# Side-chain edits in a helical minibinder against a repressor

A proline in a short helix of the target, a repressor protein, lay at the heart of the binding site, where it formed a hydrophobic patch with nearby methionine, tyrosine and valine side chains. Acidic residues and exposed phenylalanines flanked this patch. All structures and outcomes described here were predicted computationally, and none was measured.

Target sequence (possibly a single domain of the repressor): MRKLTTSDRIKQIMSERNLKQVDILEMSKPFQKEFNIKLGKSALSQYVNGVQAPDDKKIFLLSKTLNVSEPWLMGYEVERERKEITEPTTQEETIDLKDVLNRTVAFDGHTLDDNDAELIKSLLENMVKNKD

Starting 70-residue minibinder: SEFERRQREGVEELERIGAPEGVRIARHIIRRKARLARHFSPASRRTAAESALQDVLSTVRYYRRKAAAQ

The predicted pose of the binder on its target:
């Protein structure tokens, strides 16, 4: 369950990193261009102050801008730090990831279009295989 | 079958370590990226898929640590 809001998470990051809203807006500009997602001063203010929750595009943009995981930014109690898609450094994590993804697809098997699902599965399988 | 047995064992493991919440979060991540990817260029779709994988990895690590720390 989500116990916090995206507003709470953004405020936490701003406090920890000594960032103002204008800093976040500026940091987001390369990602706005790369992903064709707009973010204006007024919208960011609404998200920070909890007036409006960001939609899927804005969550993705802000997660890239602040370098935090999307589920953490959404208020879930999960890892904030995003790990690189390089080889996991611990020997146990690779096995569980493959199993988790396979079970997730089986439980929900109908939520991704086939091309996107195959891309994600291929990336995960290559990570597990290269761990050998 | 071997696949069916592995699926049962995996589900039991996820349930034991708080997997129901982790599974819901992982599904949410994948579904959101699928919706977003329809609006992205092919190159950006790969980046979105990589981001989804990173978030799933972070979710799995969190629940494994949480289970180990109880």
């Amino acid at each position: 369950m989500r116990k916090l809001t995206t507003s709470d998470r953004i405020k936490q990051i701003m406090s920890e990193r000594n960032l103002k809203q204008v800093d976040i807006l500026e940091m987001s500009k390369p990602f706005q261009k790369e992903f064709n997602i707009k973010l204006g001063k007024s919208a960011l203010s609404q998200y920070v102050n909890g007036v409006q929750a960001p939609d899927d595009k804005k969550i993705f943009l802000l997660s890239k801008t602040l370098n935090v995981s999307e589920p953490w930014l959404m208020g879930y109690e999960v890892e904030r730090e995003r790990k690189e898609i390089t080889e996991p450094t611990t020997q146990e994590e690779t096995i569980d990831l493959k199993d988790v993804l396979n079970r997730t697809v089986a439980f929900d098997g109908h939520t991704l279009d086939d091309n996107d699902a195959e891309l994600i599965k291929s990336l995960l399988e290559n990570m597990v295989k290269n761990k050998d | 079958s071997e696949f069916e047995r592995r699926q049962r064992e995996g589900v039991e493991e996820l349930e034991r370590i708080g997997a129901p919440e982790g599974v819901r979060i992982a599904r949410h991540i994948i579904r959101r990226k699928a919706r977003l990817a329809r609006h992205f260029s092919p190159a950006s779709r790969r980046t979105a898929a990589e981001s989804a994988l990173q978030d799933v990895l972070s979710t799995v690590r969190y629940y494994r640590r949480k289970a180990a720390a109880q």

Binder helix 2 lay across target Pro71, Met74 and Tyr76 and presented basic side chains to target Asp56 and Glu70. Helix 3 ran from target Phe35 along the target loop spanning Glu77 to Ile85. Each mutant was made from, and compared with, the best design at that point, termed the parent.

## Helices 1 and 3 and the margins of the site

The edits p.Glu15Lys in helix 1 and p.Ala67Arg in helix 3 were together predicted to be tolerated. Neither position touched the target consistently before or after, although the binder shifted and its Glu21 settled against target Met1. Positive charge without a partner apparently offered little, even against an acidic site, and the parent was retained.

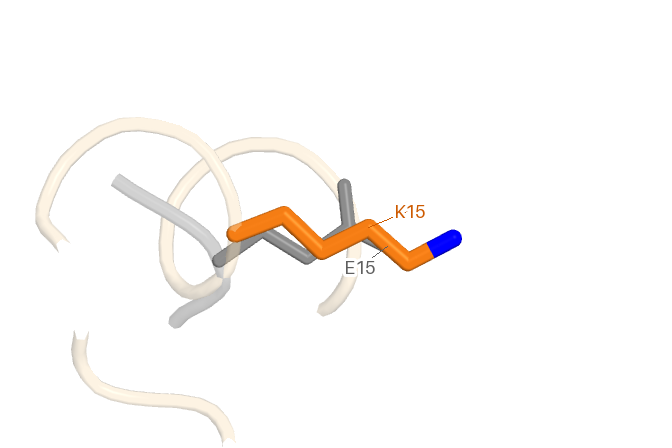
The p.Glu15Lys site, with the old side chain in gray and the new in orange; target residues, blue in close-ups, were too distant to be drawn. The close-ups each come from a single predicted structure, whose polar contacts are dashed; some don't hold up in repeat predictions, and the text doesn't count them.

Predicted affinity was essentially unchanged by p.Glu50Arg in helix 3. Arginine rested on target Ile85 as glutamate had, suggesting that this contact used the aliphatic part of either side chain. Binder Gln54 gained a hydrogen bond to the backbone of target Lys83 as the pose shifted, but the edit was not kept.

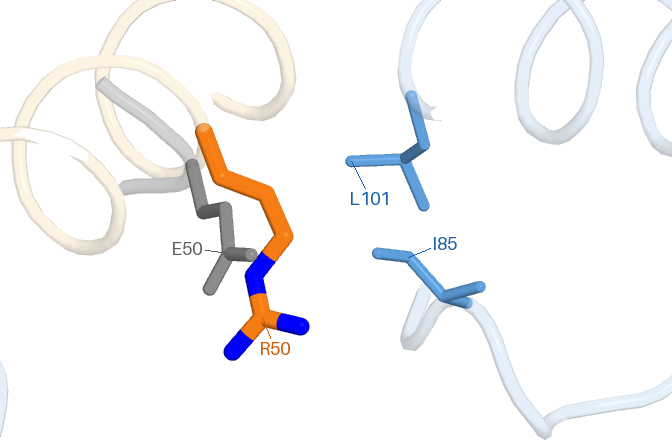
The p.Glu50Arg edit beside target Ile85 and Leu101.

A mutant combining p.Leu53Phe and p.Arg61Ala, both in helix 3, was expected to bind about as well as the parent. Position 53 exchanged target Ile85 for Met127, while alanine lost the contact that Arg61 had made with target Lys83. The changes may have offset one another, or each may have mattered little. Neither was carried forward.

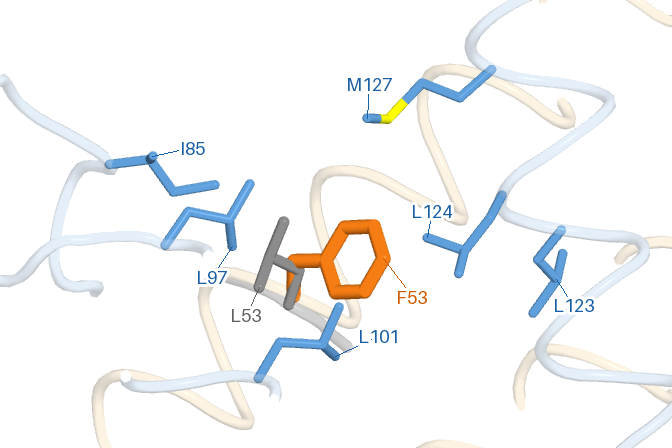
The p.Leu53Phe edit among target Ile85, Leu97, Leu101, Leu123, Leu124 and Met127.

Near the start of helix 3, p.Ser44Gly was predicted to be tolerated. Serine had lain against target Phe35, whereas glycine only grazed the ring. The small serine contact therefore seemed to contribute little, and the parent stood.

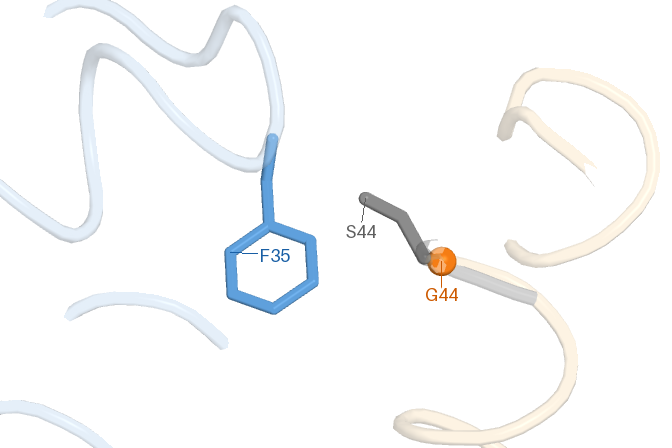
The p.Ser44Gly edit next to target Phe35.

## The surface around target Pro71

Predicted binding was weaker with the helix 3 pair p.Asp55His and p.Tyr62Ile. In the parent, Asp55 had touched target Ser69 and Pro71 and formed a salt bridge with target Arg82, despite the nearby like charge of target Glu70. Binder Tyr62 had covered target Glu77, Val78 and Glu79. The mutant could not be placed reliably, so loss of the charge pair or of the broad aromatic surface remained only a possible explanation. Both edits were discarded.

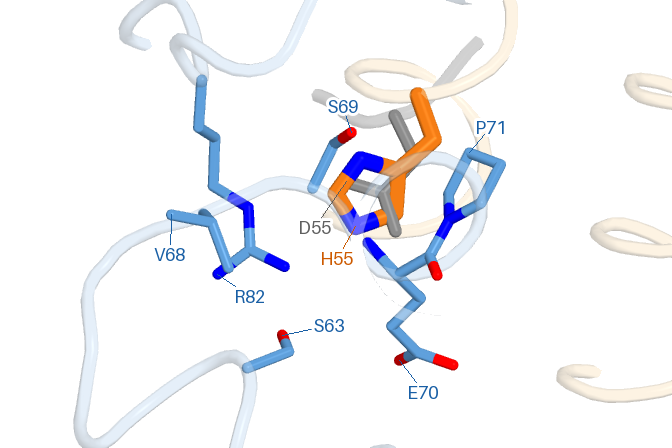
The p.Asp55His edit overlaid on the parent pose, near target Ser69, Glu70, Pro71 and Arg82.

The helix 2 edit p.Val23Trp left predicted affinity about level. Neither side chain made a persistent target contact. In the shifted pose, binder Glu21 lost its hydrogen bond to target Met1, and binder Glu50 and Leu53 left target Ile85, suggesting that these peripheral contacts were dispensable in this parent. Valine was retained.

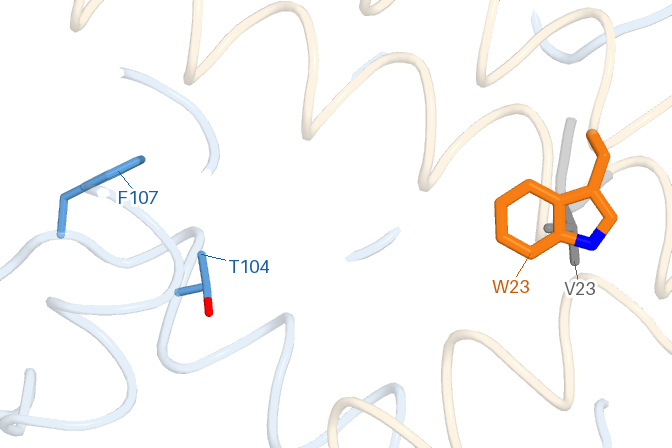
The p.Val23Trp edit with target Thr104 and Phe107.

Shortening a helix 2 side chain through p.Ile25Val was predicted to be tolerated. Isoleucine had nestled against target Pro71, Tyr76 and Val78. Valine preserved the branched, nonpolar character suited to that surface, but the mutant's placement was too uncertain to show whether the contacts survived. The edit was not adopted.

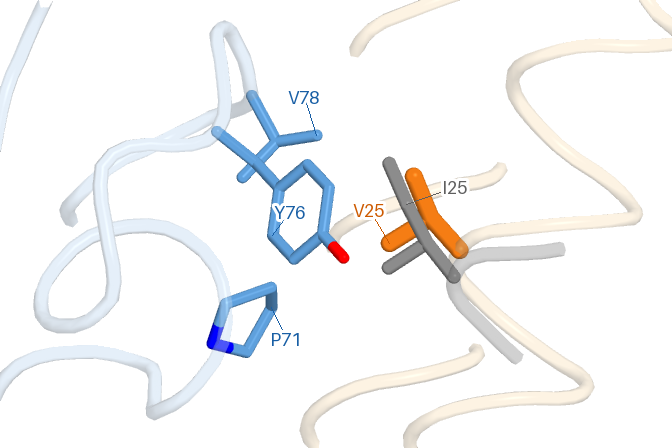
The p.Ile25Val edit facing target Pro71, Tyr76 and Val78.

Together, p.Ile29Met in helix 2 and p.Ser44Gln in helix 3 were predicted to stabilize the complex greatly. Ile29 had reached only target Pro71, whereas the longer, flexible methionine spread across target Glu70, Pro71, Met74 and Tyr76. Gln44 kept the contact with target Phe35 and added a hydrogen bond to the backbone of target Glu34.

As the binder moved, its Ser51 formed a hydrogen bond to target Glu70 and its Gln54 another to the backbone of target Lys83, while its Asp55 lost the salt bridge to target Arg82. Fuller coverage of the hydrophobic patch was a plausible source of the gain, although neither edit was tested alone. This mutant became the parent.

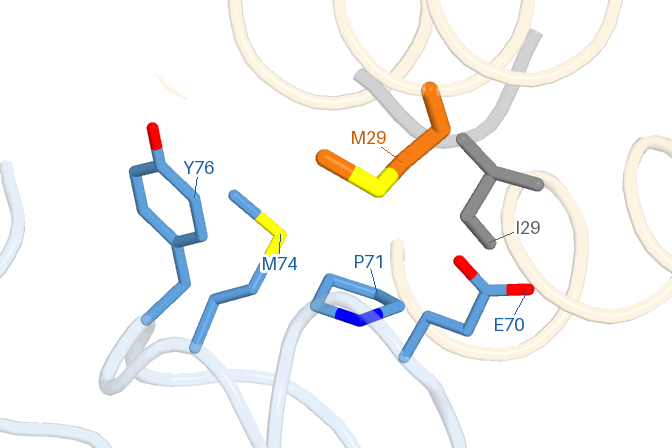
The p.Ile29Met edit with target Glu70, Pro71, Met74 and Tyr76.

The edit p.His28Pro, within helix 2, was predicted to be severely damaging. Histidine had formed a hydrogen bond with target Tyr76 in the parent, and no dependable arrangement emerged for the mutant. Because proline lacks the amide hydrogen needed within a helix, it may also have distorted the segment carrying binder Ile25 and Met29. It was rejected.

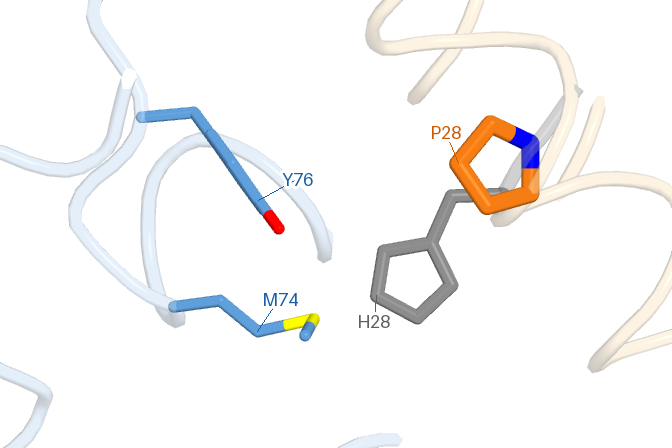
The p.His28Pro edit overlaid on the parent pose, beside target Met74 and Tyr76.

## Helix 3 against the target Glu79 loop

Predicted affinity was much higher with p.Ser58Ala. Serine had packed against target Glu79, shared a backbone-to-backbone hydrogen bond with it, and bonded to the backbone of target Glu81. Alanine kept the Glu79 interactions but gave up the bond to Glu81, and the shifted pose brought binder Arg61 near the like charge of target Lys83. The contacts alone thus did not explain the gain. Alanine's greater helix propensity, or the lower cost of burying a methyl group than a hydroxyl, may have been responsible. The edit was carried forward.

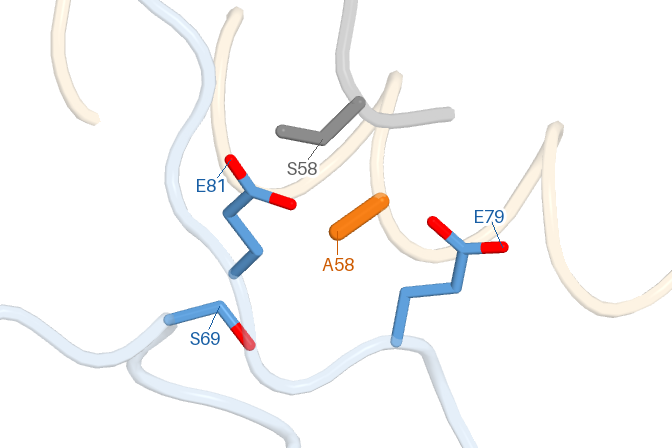
The p.Ser58Ala edit near target Ser69, Glu79 and Glu81.

## Helix 1 and the first turns of helix 2

The mutant carrying p.Glu2Lys and p.Arg6Ile in helix 1 was expected to be a weaker binder. Position 2 had no lasting target contact in either form. Arg6 had brushed target Ile85, and isoleucine instead brushed target Ser122 and Asn126. Packing was even gained elsewhere, including binder Met29 on target Tyr76, so the contacts gave no clear reason for the decline. The parent was kept.

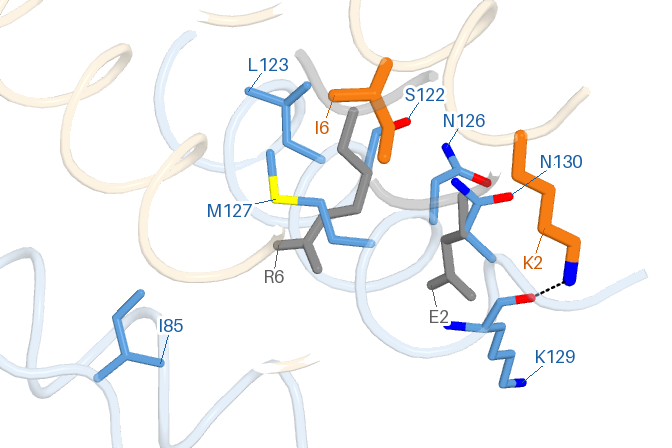
The p.Arg6Ile and p.Glu2Lys edits, with target residues including Ile85, Ser122 and Asn126.

Combining p.Glu21Ile in helix 2 with p.Gln44Met in helix 3 made little difference to predicted binding. Ile21 lost glutamate's hydrogen bond to the backbone of target Met1 and scarcely reached that residue. Met44 stayed on target Phe35 without bonding to target Glu34, and binder Met29 lost contact with target Glu70. Neither hydrogen bond appeared essential, which indirectly pointed to Met29 in the earlier paired gain. These edits were not retained.

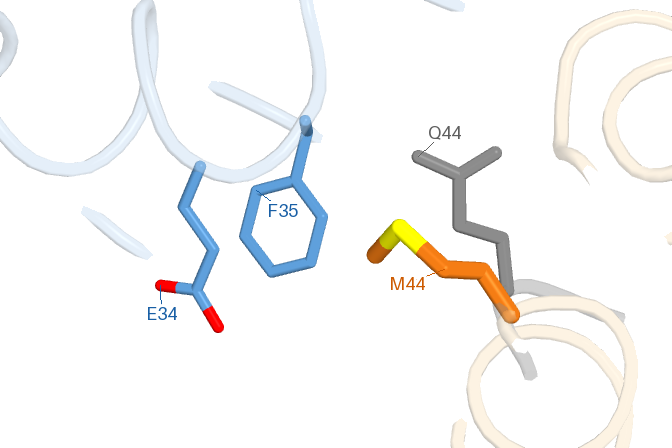
The p.Gln44Met edit beside target Glu34 and Phe35.

With p.Glu21Val in helix 2 and p.Arg64Tyr in helix 3, predicted affinity was far lower. Val21 made only glancing contact with target Met1, and position 64 had no stable partner before or after. Binder Leu53 and Gln54 came away from target Ile85 as the pose changed. Since isoleucine at position 21 had shed the same hydrogen bond without evident penalty, that loss seemed an insufficient explanation. Valine's low helix propensity, the tyrosine or the altered pose could have contributed, and the pair was dropped.

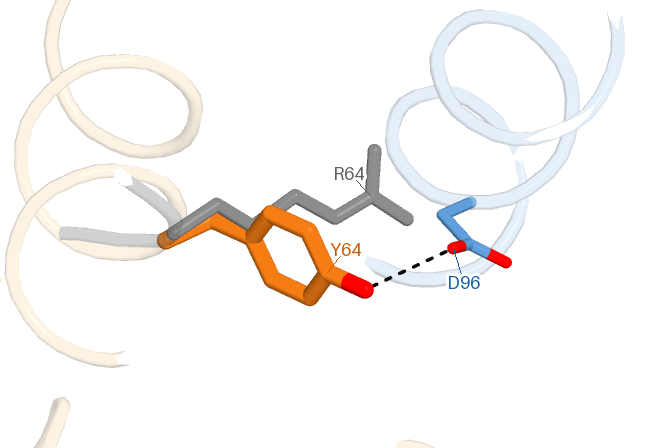
The p.Arg64Tyr edit with target Asp96.

The single helix 2 edit p.Ile25Arg was predicted to destabilize the complex markedly. Isoleucine had contacted target Tyr76 and Val78, whereas arginine kept only Tyr76. Binder Ala58 and Arg61 also lost their hydrogen bonds to the backbone of target Glu79 and Glu81, respectively. Given that valine had been tolerated earlier, this position appeared to suit a compact nonpolar residue, with a long charged one unsettling the fit along the adjoining loop. Isoleucine was retained.

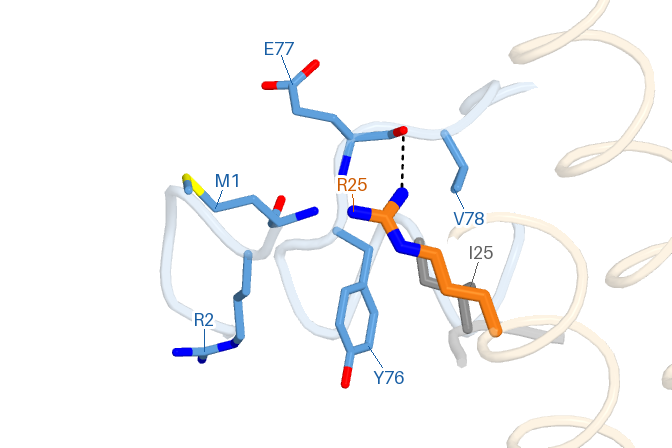
The p.Ile25Arg edit among target Met1, Arg2, Tyr76, Glu77 and Val78.

## The flanks at target Phe35 and Ile85

Predicted binding was weaker for p.Arg6His in helix 1 combined with p.Gln44Met in helix 3. His6 lost arginine's marginal contact with target Ile85, while Met44 again kept target Phe35 without the bond to target Glu34. Met44 had been tolerated in another pairing, and both mutants that replaced Arg6 had declined. This suggested a role for Arg6 that its slight contact did not reveal, though no mutant isolated it. Neither edit was kept.

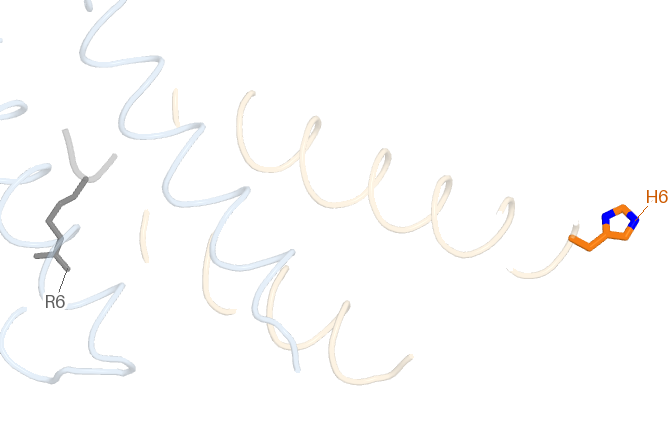
The p.Arg6His site, with no target residue near enough to be drawn.

The pair p.His39Gly, at the end of helix 2, and p.Glu50Arg, in helix 3, was predicted to be advantageous. Position 39 had no regular target contact in either form, although glycine may have eased the turn between the helices. Arg50 remained on target Ile85 and formed a salt bridge with target Glu87, as did binder Arg46. Binder Met29 and Gln54 gained packing on target Tyr76 and Arg82, respectively. Alone in the starting design, p.Glu50Arg had formed no such bridge and brought no gain, so any benefit from it probably depended on Gly39 or the intervening edits. Both edits were adopted.

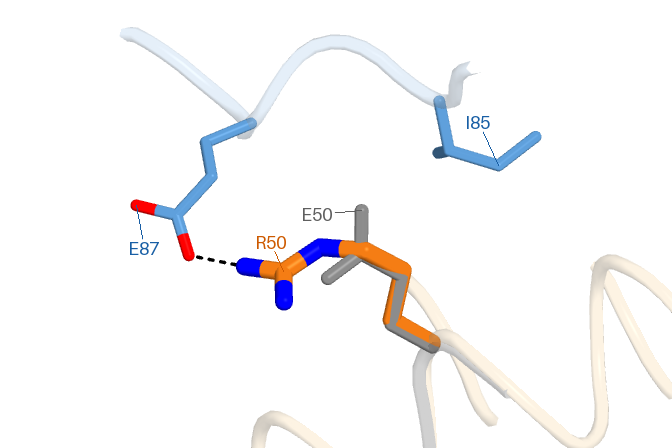
The p.Glu50Arg edit beside target Ile85 and Glu87.

## The interface as a whole

The best design carried p.Ile29Met, p.His39Gly, p.Ser44Gln, p.Glu50Arg and p.Ser58Ala. Its interface was modelled with confidence, and it was expected to be a far stronger binder than the starting design.

Final sequence: SEFERRQREGVEELERIGAPEGVRIARHMIRRKARLARGFSPAQRRTAARSALQDVLATVRYYRRKAAAQ

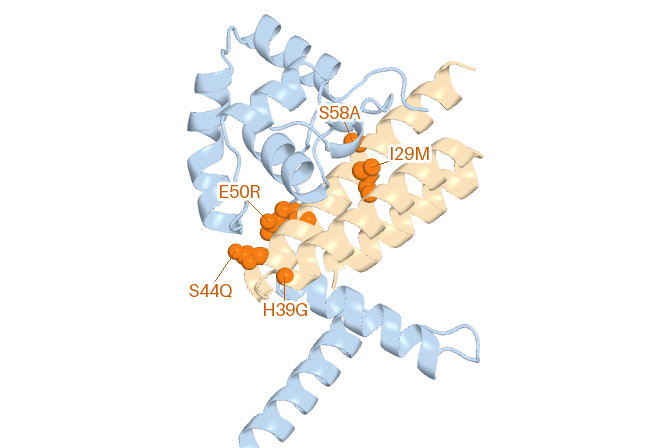
The whole final complex, with the target in pale blue, the binder in pale orange and the side chains that differ from the start as orange spheres.

The predictions favored nonpolar coverage of the target's Pro71, Met74, Tyr76 and Val78, supplied by a compact branched residue at binder position 25 and methionine at 29. They also favored alanine over serine at binder position 58, where helix 3 met the backbone of target Glu79, with binder Tyr62 lying along the same loop.

Around this core, the favored design matched target acids with basic side chains: binder Arg32, Lys33 and Arg35 at target Asp56 and Glu70, binder Arg65 at target Glu79, and binder Arg46 and Arg50 at target Glu87. Binder Leu36 and Phe40 covered the patch formed by target Phe35 and Phe60. Of these surrounding positions, only 50 was varied, so the roles of the others rested on modelled contacts. Binder position 44 accepted several kinds of side chain.

The predictions disfavored proline within helix 2, arginine at position 25, and replacement of binder Asp55 and Tyr62 together. Paired edits that removed Arg6, or combined Val21 with Tyr64, were also disfavored, for less certain reasons. Positive charge added without an acidic partner in reach brought no predicted benefit.